# Antibody variants against a RelE/ParE family toxin

The target was a bacterial type II toxin-antitoxin system RelE/ParE family toxin.

Target sequence: MRIIWSPLAVDRASEIADYIAQDKPSAAEKWIDTVFSKVEQLKSSPEIGRIVPEIKDSQFRELIYGNYRIIYRIETKQISILTIRHGKQILPINEIRLQA

Starting antibody Fv, numbered sequentially along each chain: VH: QVQLVESGGGVVRPGRSLRLSCAASGFTSDPKAMNWVRQAPGKGLEWVAYISYSGSVKYYRDSVKGRFTISRDDSKNTLYLQMNSLRTEDTAVYYCARKEHPKLETLLYPLTMAVWGLGTTVTVSS VL: DIVMTQSPLSLSVTPGEPASISCRSSQSLYDRHLGNQLDWYLQKPGHSPQLLIYLASNRASGVPDRFSGSGSGTEYTLKISRVEAEDVGVYYCMQTRFHPYTFGQGTKLEIK

Modelled complex:
Amino acid sequence: MRIIWSPLAVDRASEIADYIAQDKPSAAEKWIDTVFSKVEQLKSSPEIGRIVPEIKDSQFRELIYGNYRIIYRIETKQISILTIRHGKQILPINEIRLQA
Amino acid sequence: QVQLVESGGGVVRPGRSLRLSCAASGFTSDPKAMNWVRQAPGKGLEWVAYISYSGSVKYYRDSVKGRFTISRDDSKNTLYLQMNSLRTEDTAVYYCARKEHPKLETLLYPLTMAVWGLGTTVTVSS
Amino acid sequence: DIVMTQSPLSLSVTPGEPASISCRSSQSLYDRHLGNQLDWYLQKPGHSPQLLIYLASNRASGVPDRFSGSGSGTEYTLKISRVEAEDVGVYYCMQTRFHPYTFGQGTKLEIK
């Protein structure tokens, strides 16, 4: 299955990496490396992430990395990375369901 | 095709303030990371400030930190640079520049400064 | 801050001849996932800068194929296979790996 990054997910990943880099650039590089690595696992194991509890739809899943939630949707021919959010943030369910 | 137009430049005395604006127009209004870059007369390009697409992350060059504030108003598709305590060394043409995305799939870090504005001139002299 | 050093700072070229501009960084610009985080810009006389090359070797949309970028780590080169009159201006490299973003000094290209 292909991995497709939404524009929002790209902007979020870049922003989080920039935020971490304000304190420690090497930590930002490690964070982004780990995000890529976790997302690559979805190519062979699309259901490895848990169902997003706020949405309760088996198509919408998440990978957890520290305090970050990588939100994705399993589609017929692809996996869409929809957003990356901090675990303390309220998830904008309607926006996510509309697919960005 | 996104277009950027800066405004708010002028001639001011040292110690005064100016606010620059950068208005974005075009097909997409999706917020993107933005930069201010300046160029002193007869000199090279110098990065000034960065703001992330949501506005939550900001960076400044050391020489303007504490004096300049970058901000954005996405409802107006406008980027701002508030410049306080202006000095003669701040004299330059100021450009805004917009991040863009290449084709999807493999690139997380898009084009850092793909689209540039026309520039606005700030002259600080006594 | 990452120091970007361009050479030459000025270049005078006969139309139809090749040109080469080098850019050296004080630290590696290589990222394992993104590659070499180095951009090239051209500022034509009286105009805003325009993106030519991103990630060391990728031409931006609308850039003629006579422009090519190469290099890795700390050393990068912009080549113009056949210089045309419209190529006149100042060329800048810029690193995008570390904040703050930093430019080279610029290379002025002129026609003989």

All structures and binding outcomes described here were predicted by computation, and none was measured.

## Mutant 1

Heavy-chain glutamate 105, which rested against target Ile4, was changed to lysine, and light-chain arginine 97, salt-bridged to target Glu29, to serine. Predicted binding was weaker than for the starting design, which remained the running best. No reliable pose emerged. Serine cannot form a salt bridge, but either substitution could have been responsible.

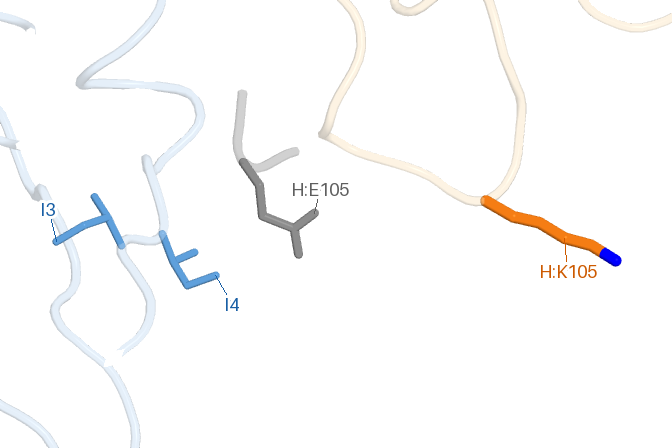
Heavy-chain glutamate 105 to lysine, overlaid on the earlier pose near target Ile3 and Ile4, with the old side chain gray, the new orange and the target blue. Each close-up shows one of several predicted models, with close polar atoms joined by dashes; the text goes by what most predictions agree on, which may be fewer bonds.

## Mutant 2

Heavy-chain tyrosine 109, lying against target Ser14, became phenylalanine, and light-chain phenylalanine 98, grazing target Glu29, became tyrosine. This was a poorer predicted binder and was discarded. It could not be placed confidently, so contacts offered no explanation.

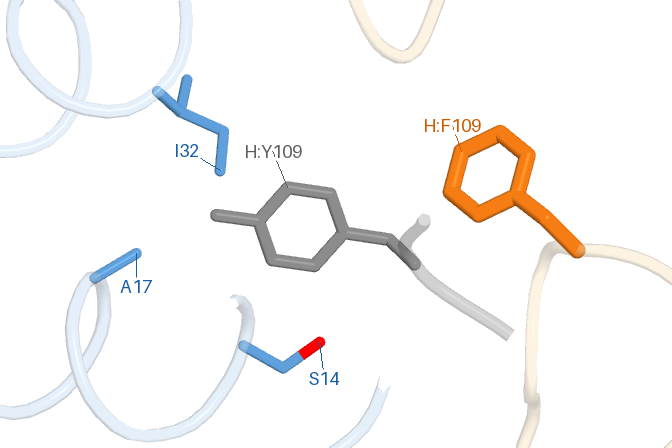
Heavy-chain tyrosine 109 to phenylalanine, overlaid on the earlier pose near target Ser14, Ala17 and Ile32.

## Mutant 3

Heavy-chain leucine 107, which brushed target Val10, was changed to glycine, and light-chain aspartate 31, without a stable contact, to histidine. Predicted binding was far stronger, making this the running best. Gly107 grazed target Trp5, and His31 lightly touched target Glu29, Ile32 and Asp33. Removing a negative charge near two carboxylates may have helped, as may a more flexible heavy-chain loop.

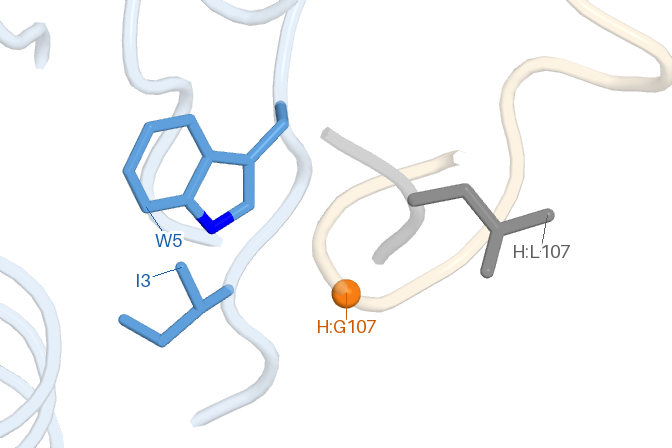
Heavy-chain leucine 107 to glycine near target Ile3 and Trp5, with the old binder overlaid on the new pose.

## Mutant 4

Heavy-chain proline 31, just reaching target Asp11, became leucine, and heavy-chain serine 54, hydrogen-bonded to target Glu15, became alanine. The pair was expected to reduce affinity and was dropped. Leu31 made no lasting contact. Ala54 kept the backbone bond to Glu15 but lacked the hydroxyl bond, a plausible cost.

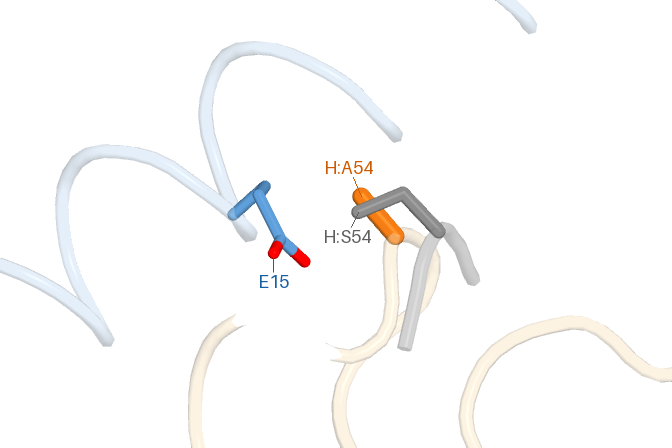
Heavy-chain serine 54 to alanine beside target Glu15.

## Mutant 5

The heavy-chain substitutions were glycine 55 to arginine and glutamate 105 to aspartate. The glycine grazed target Glu15, while the glutamate now had no steady partner. A far poorer predicted binder resulted and was rejected. Arg55 brushed Glu15, and Asp105 brushed target Arg2 and Ile4. Heavy-chain Ser54 lost its backbone bond to Glu15, suggesting that replacing glycine distorted the loop.

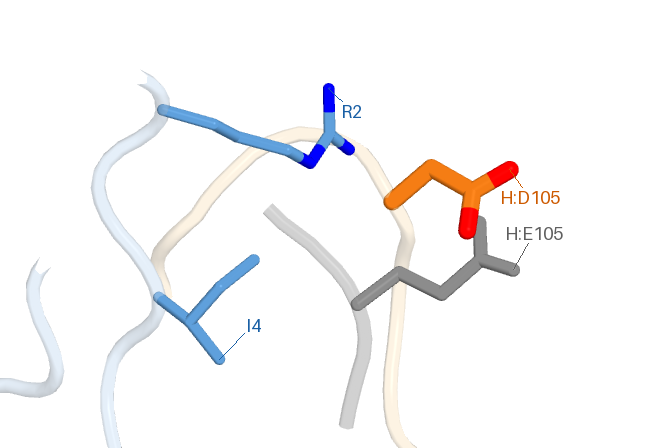
Heavy-chain glutamate 105 to aspartate near target Arg2 and Ile4.

## Mutant 6

Heavy-chain serine 54 and leucine 108 each became asparagine, and heavy-chain threonine 106 became valine. The serine bonded to target Glu15, the leucine skimmed target Trp5 and Val10, and the threonine had no regular contact. Predicted binding weakened, and none was kept.

Asn108 hydrogen-bonded to the Trp5 backbone, while Asn54 and Val106 made only glancing contacts. The pose shifted, breaking the links from heavy-chain Lys32 to target Asp11 and from heavy-chain Tyr50 to target Asp18. New salt bridges from heavy-chain Asp30 apparently did not compensate.

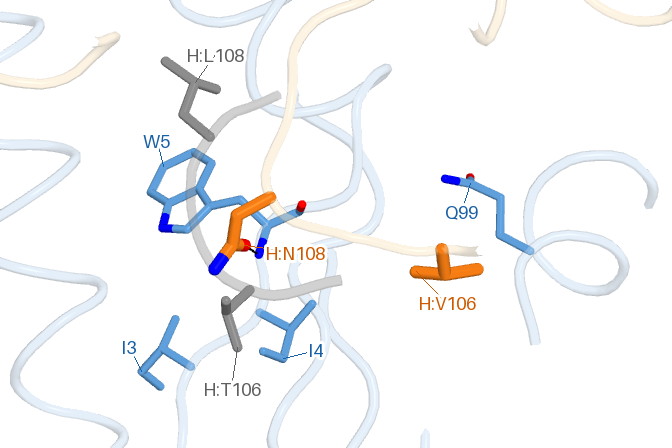
Heavy-chain leucine 108 to asparagine and threonine 106 to valine near target Ile4 and Trp5, with the old binder overlaid on the new pose.

## Mutant 7

Heavy-chain valine 57, nestled against target Asp18, Tyr19 and Gln22, was changed to tyrosine. This was expected to reduce affinity greatly, so valine stayed. No dependable pose was found, perhaps because the ring was too bulky to fit against the helix.

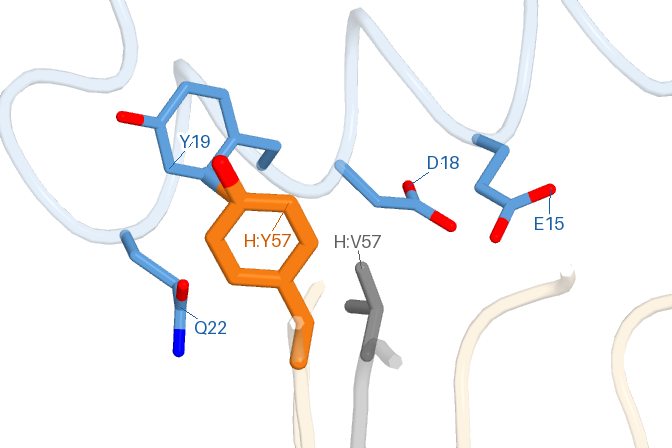
Heavy-chain valine 57 to tyrosine near target Glu15, Asp18, Tyr19 and Gln22.

## Mutant 8

Heavy-chain proline 102, which had no consistent target contact, became glutamine. The mutant was a better predicted binder and became the running best. Gln102 also lacked a partner, but heavy-chain Glu105 gained a backbone hydrogen bond to target Arg2. Removing proline's constraint may have let the loop settle more favorably.

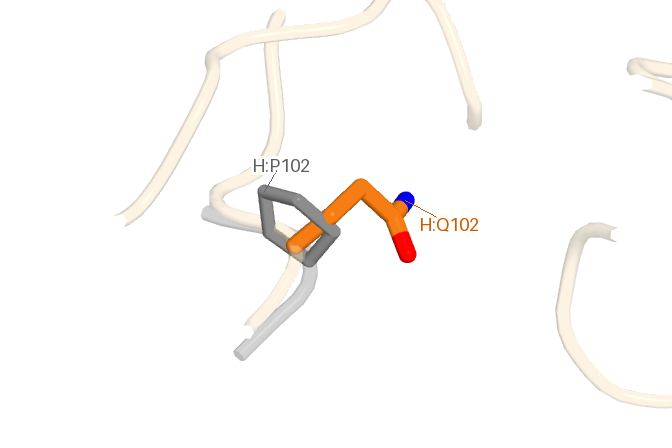
Heavy-chain proline 102 to glutamine, with no target residue near enough to draw.

## Mutant 9

Heavy-chain valine 57, still against target Asp18, Tyr19 and Gln22, was changed to serine. Predicted binding was much weaker, and valine was retained. Ser57 hydrogen-bonded to Gln22, but the packing disappeared, as did the backbone bond from heavy-chain Ser54 to target Glu15. Together with the tyrosine result, this suggested a need for a compact nonpolar side chain.

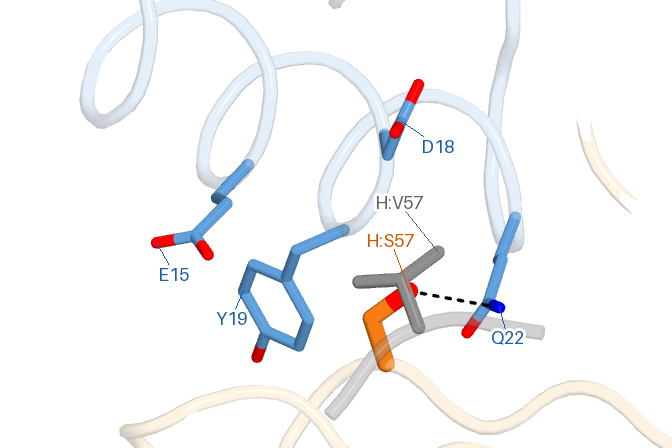
Heavy-chain valine 57 to serine near target Glu15, Asp18, Tyr19 and Gln22.

## Mutant 10

This mutant combined heavy-chain glutamate 100 to glutamine, heavy-chain tyrosine 109 to isoleucine and light-chain arginine 32 to lysine. The glutamate had no stable contact, the tyrosine now lay against target Trp5 and Pro7, and the arginine paired with target Asp33. The set was expected to enhance affinity and became the running best.

Light-chain Lys32 preserved the salt bridge, while neither Gln100 nor Ile109 held a contact. Heavy-chain Lys99 gained a salt bridge to target Asp11, and heavy-chain Leu108 met target Ser6, although hydrogen bonds to target Arg2 and Arg12 were lost. Neutralizing Glu100 may have freed neighboring Lys99, but no mutant isolated that substitution.

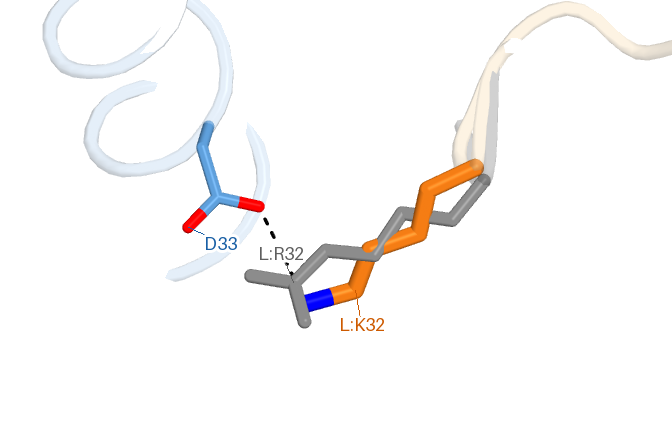
Light-chain arginine 32 to lysine beside target Asp33.

## Mutant 11

Light-chain phenylalanine 98, in marginal contact with target Glu29, became asparagine. Predicted binding was essentially unchanged, and the running best stood. Asn98 found no partner, so the ring's contact had probably contributed little.

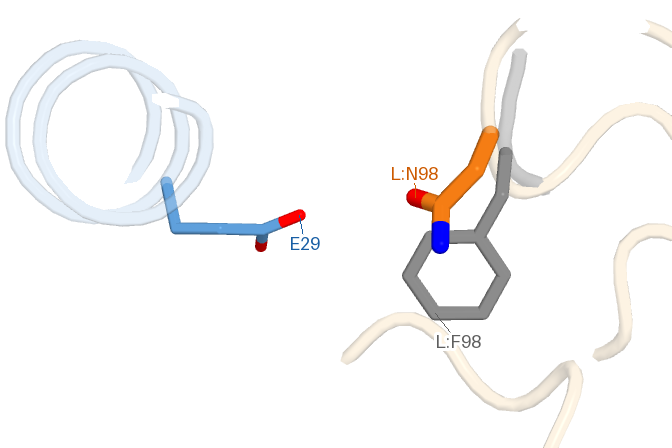
Light-chain phenylalanine 98 to asparagine near target Glu29.

## Mutant 12

Heavy-chain tyrosine 59, hydrogen-bonded to the target backbone at Asp18 and Gln22, became phenylalanine. Light-chain histidine 31, brushing target Glu29 and Ile32, reverted to aspartate. The result, a much poorer predicted binder, was set aside. Phe59 kept the packing without the hydrogen bonds, Asp31 made no steady contact, and the heavy-chain Lys99 salt bridge vanished. Both the missing hydroxyl and renewed charge repulsion were plausible causes.

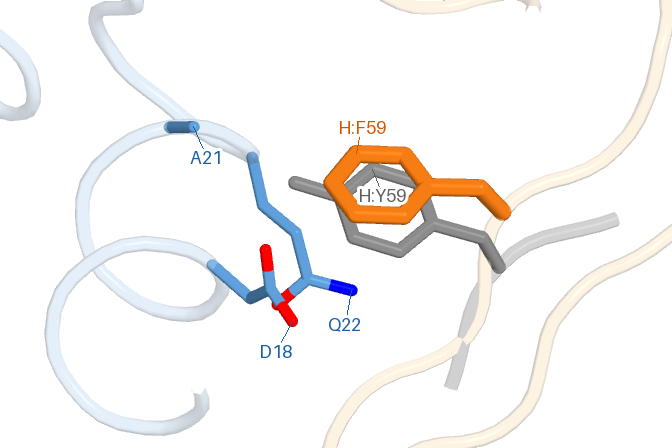
Heavy-chain tyrosine 59 to phenylalanine near target Asp18, Ala21 and Gln22.

## Mutant 13

Heavy-chain lysine 58, whose backbone bonded to target Gln22, was changed to aspartate, and light-chain arginine 97, paired with target Glu29, to glycine. Predicted affinity fell sharply, and neither was kept. Asp58 retained the backbone bond, but the Glu29 salt bridge disappeared, and heavy-chain His101 released target Val10 and Asp11. Both substitutions made the antibody more negative, probably a poor match for this acidic surface.

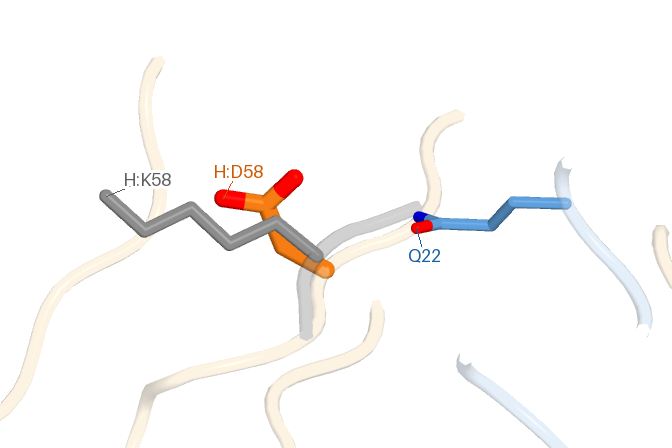
Heavy-chain lysine 58 to aspartate beside target Gln22.

## Mutant 14

Heavy-chain threonine 112, without a regular partner, and light-chain phenylalanine 98, grazing target Glu29, both became glutamine. Predicted binding stayed about level, leaving the running best in place. Neither glutamine engaged the target. Contacts from heavy-chain Leu108 to target Ser6 and light-chain His99 to target Asp18 were lost, apparently at little cost.

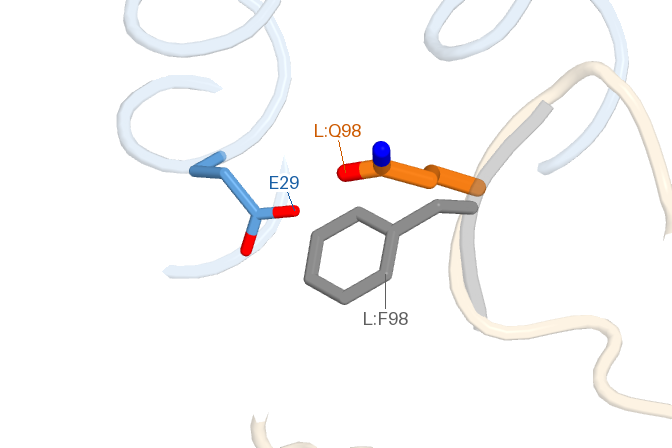
Light-chain phenylalanine 98 to glutamine near target Glu29.

## Mutant 15

The heavy-chain substitutions were tyrosine 50 to phenylalanine, serine 52 to aspartate and serine 56 to tyrosine. Tyr50 had hydrogen-bonded to target Asp18, and both serines to target Glu15. Predicted binding was far weaker, and the mutant was discarded. In a different pose, Phe50 lay against Glu15, Tyr56 reached target Tyr19 and His86, and Asp52 sat near the like-charged Glu15. Repulsion and lost hydrogen bonds probably acted together.

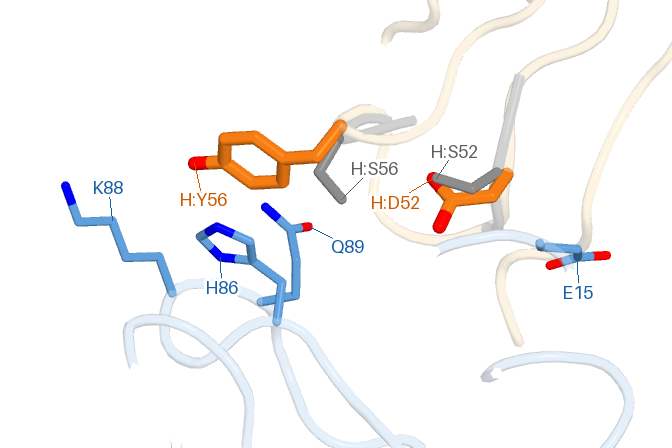
Heavy-chain serine 56 to tyrosine and serine 52 to aspartate near target Glu15 and His86, with the old binder overlaid on the new pose.

## What the predictions favored

Mutant 10 was the overall best, a far better predicted binder than the start. It carried heavy-chain Gln100, Gln102, Gly107 and Ile109, with light-chain His31 and Lys32.

Final sequence: VH: QVQLVESGGGVVRPGRSLRLSCAASGFTSDPKAMNWVRQAPGKGLEWVAYISYSGSVKYYRDSVKGRFTISRDDSKNTLYLQMNSLRTEDTAVYYCARKQHQKLETGLIPLTMAVWGLGTTVTVSS VL: DIVMTQSPLSLSVTPGEPASISCRSSQSLYHKHLGNQLDWYLQKPGHSPQLLIYLASNRASGVPDRFSGSGSGTEYTLKISRVEAEDVGVYYCMQTRFHPYTFGQGTKLEIK

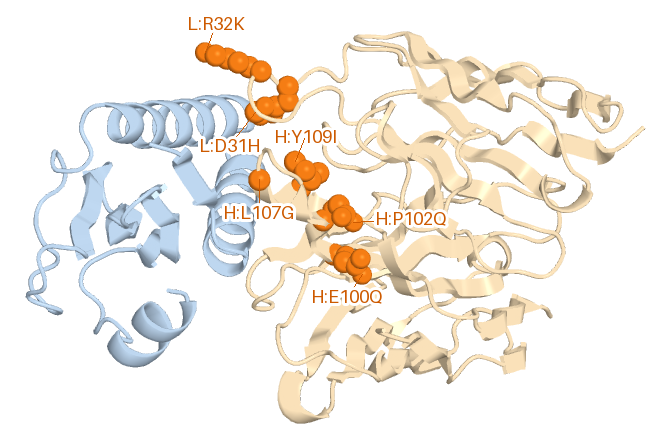
The final complex, with the target pale blue, the binder pale orange and side chains differing from the start as orange spheres.

The predictions favored positive charges and hydrogen-bond donors facing the target's acidic helices. Heavy-chain Lys32, Lys99 and His101 met Asp11, heavy-chain serines 52, 54 and 56 surrounded Glu15, and heavy-chain Tyr50 and Tyr59 offered hydroxyls around Asp18 and Gln22. Light-chain Arg97 paired with target Glu29, and light-chain Lys32 and His33 with target Asp33. Packing came from heavy-chain Tyr53, Leu108 and the compact Val57.

Light-chain position 98 tolerated polar amides. The models disfavored a bulky ring or a small polar residue at heavy-chain position 57, along with combinations that removed bonding hydroxyls, sacrificed light-chain Arg97 or placed negative charge near the target's carboxylates.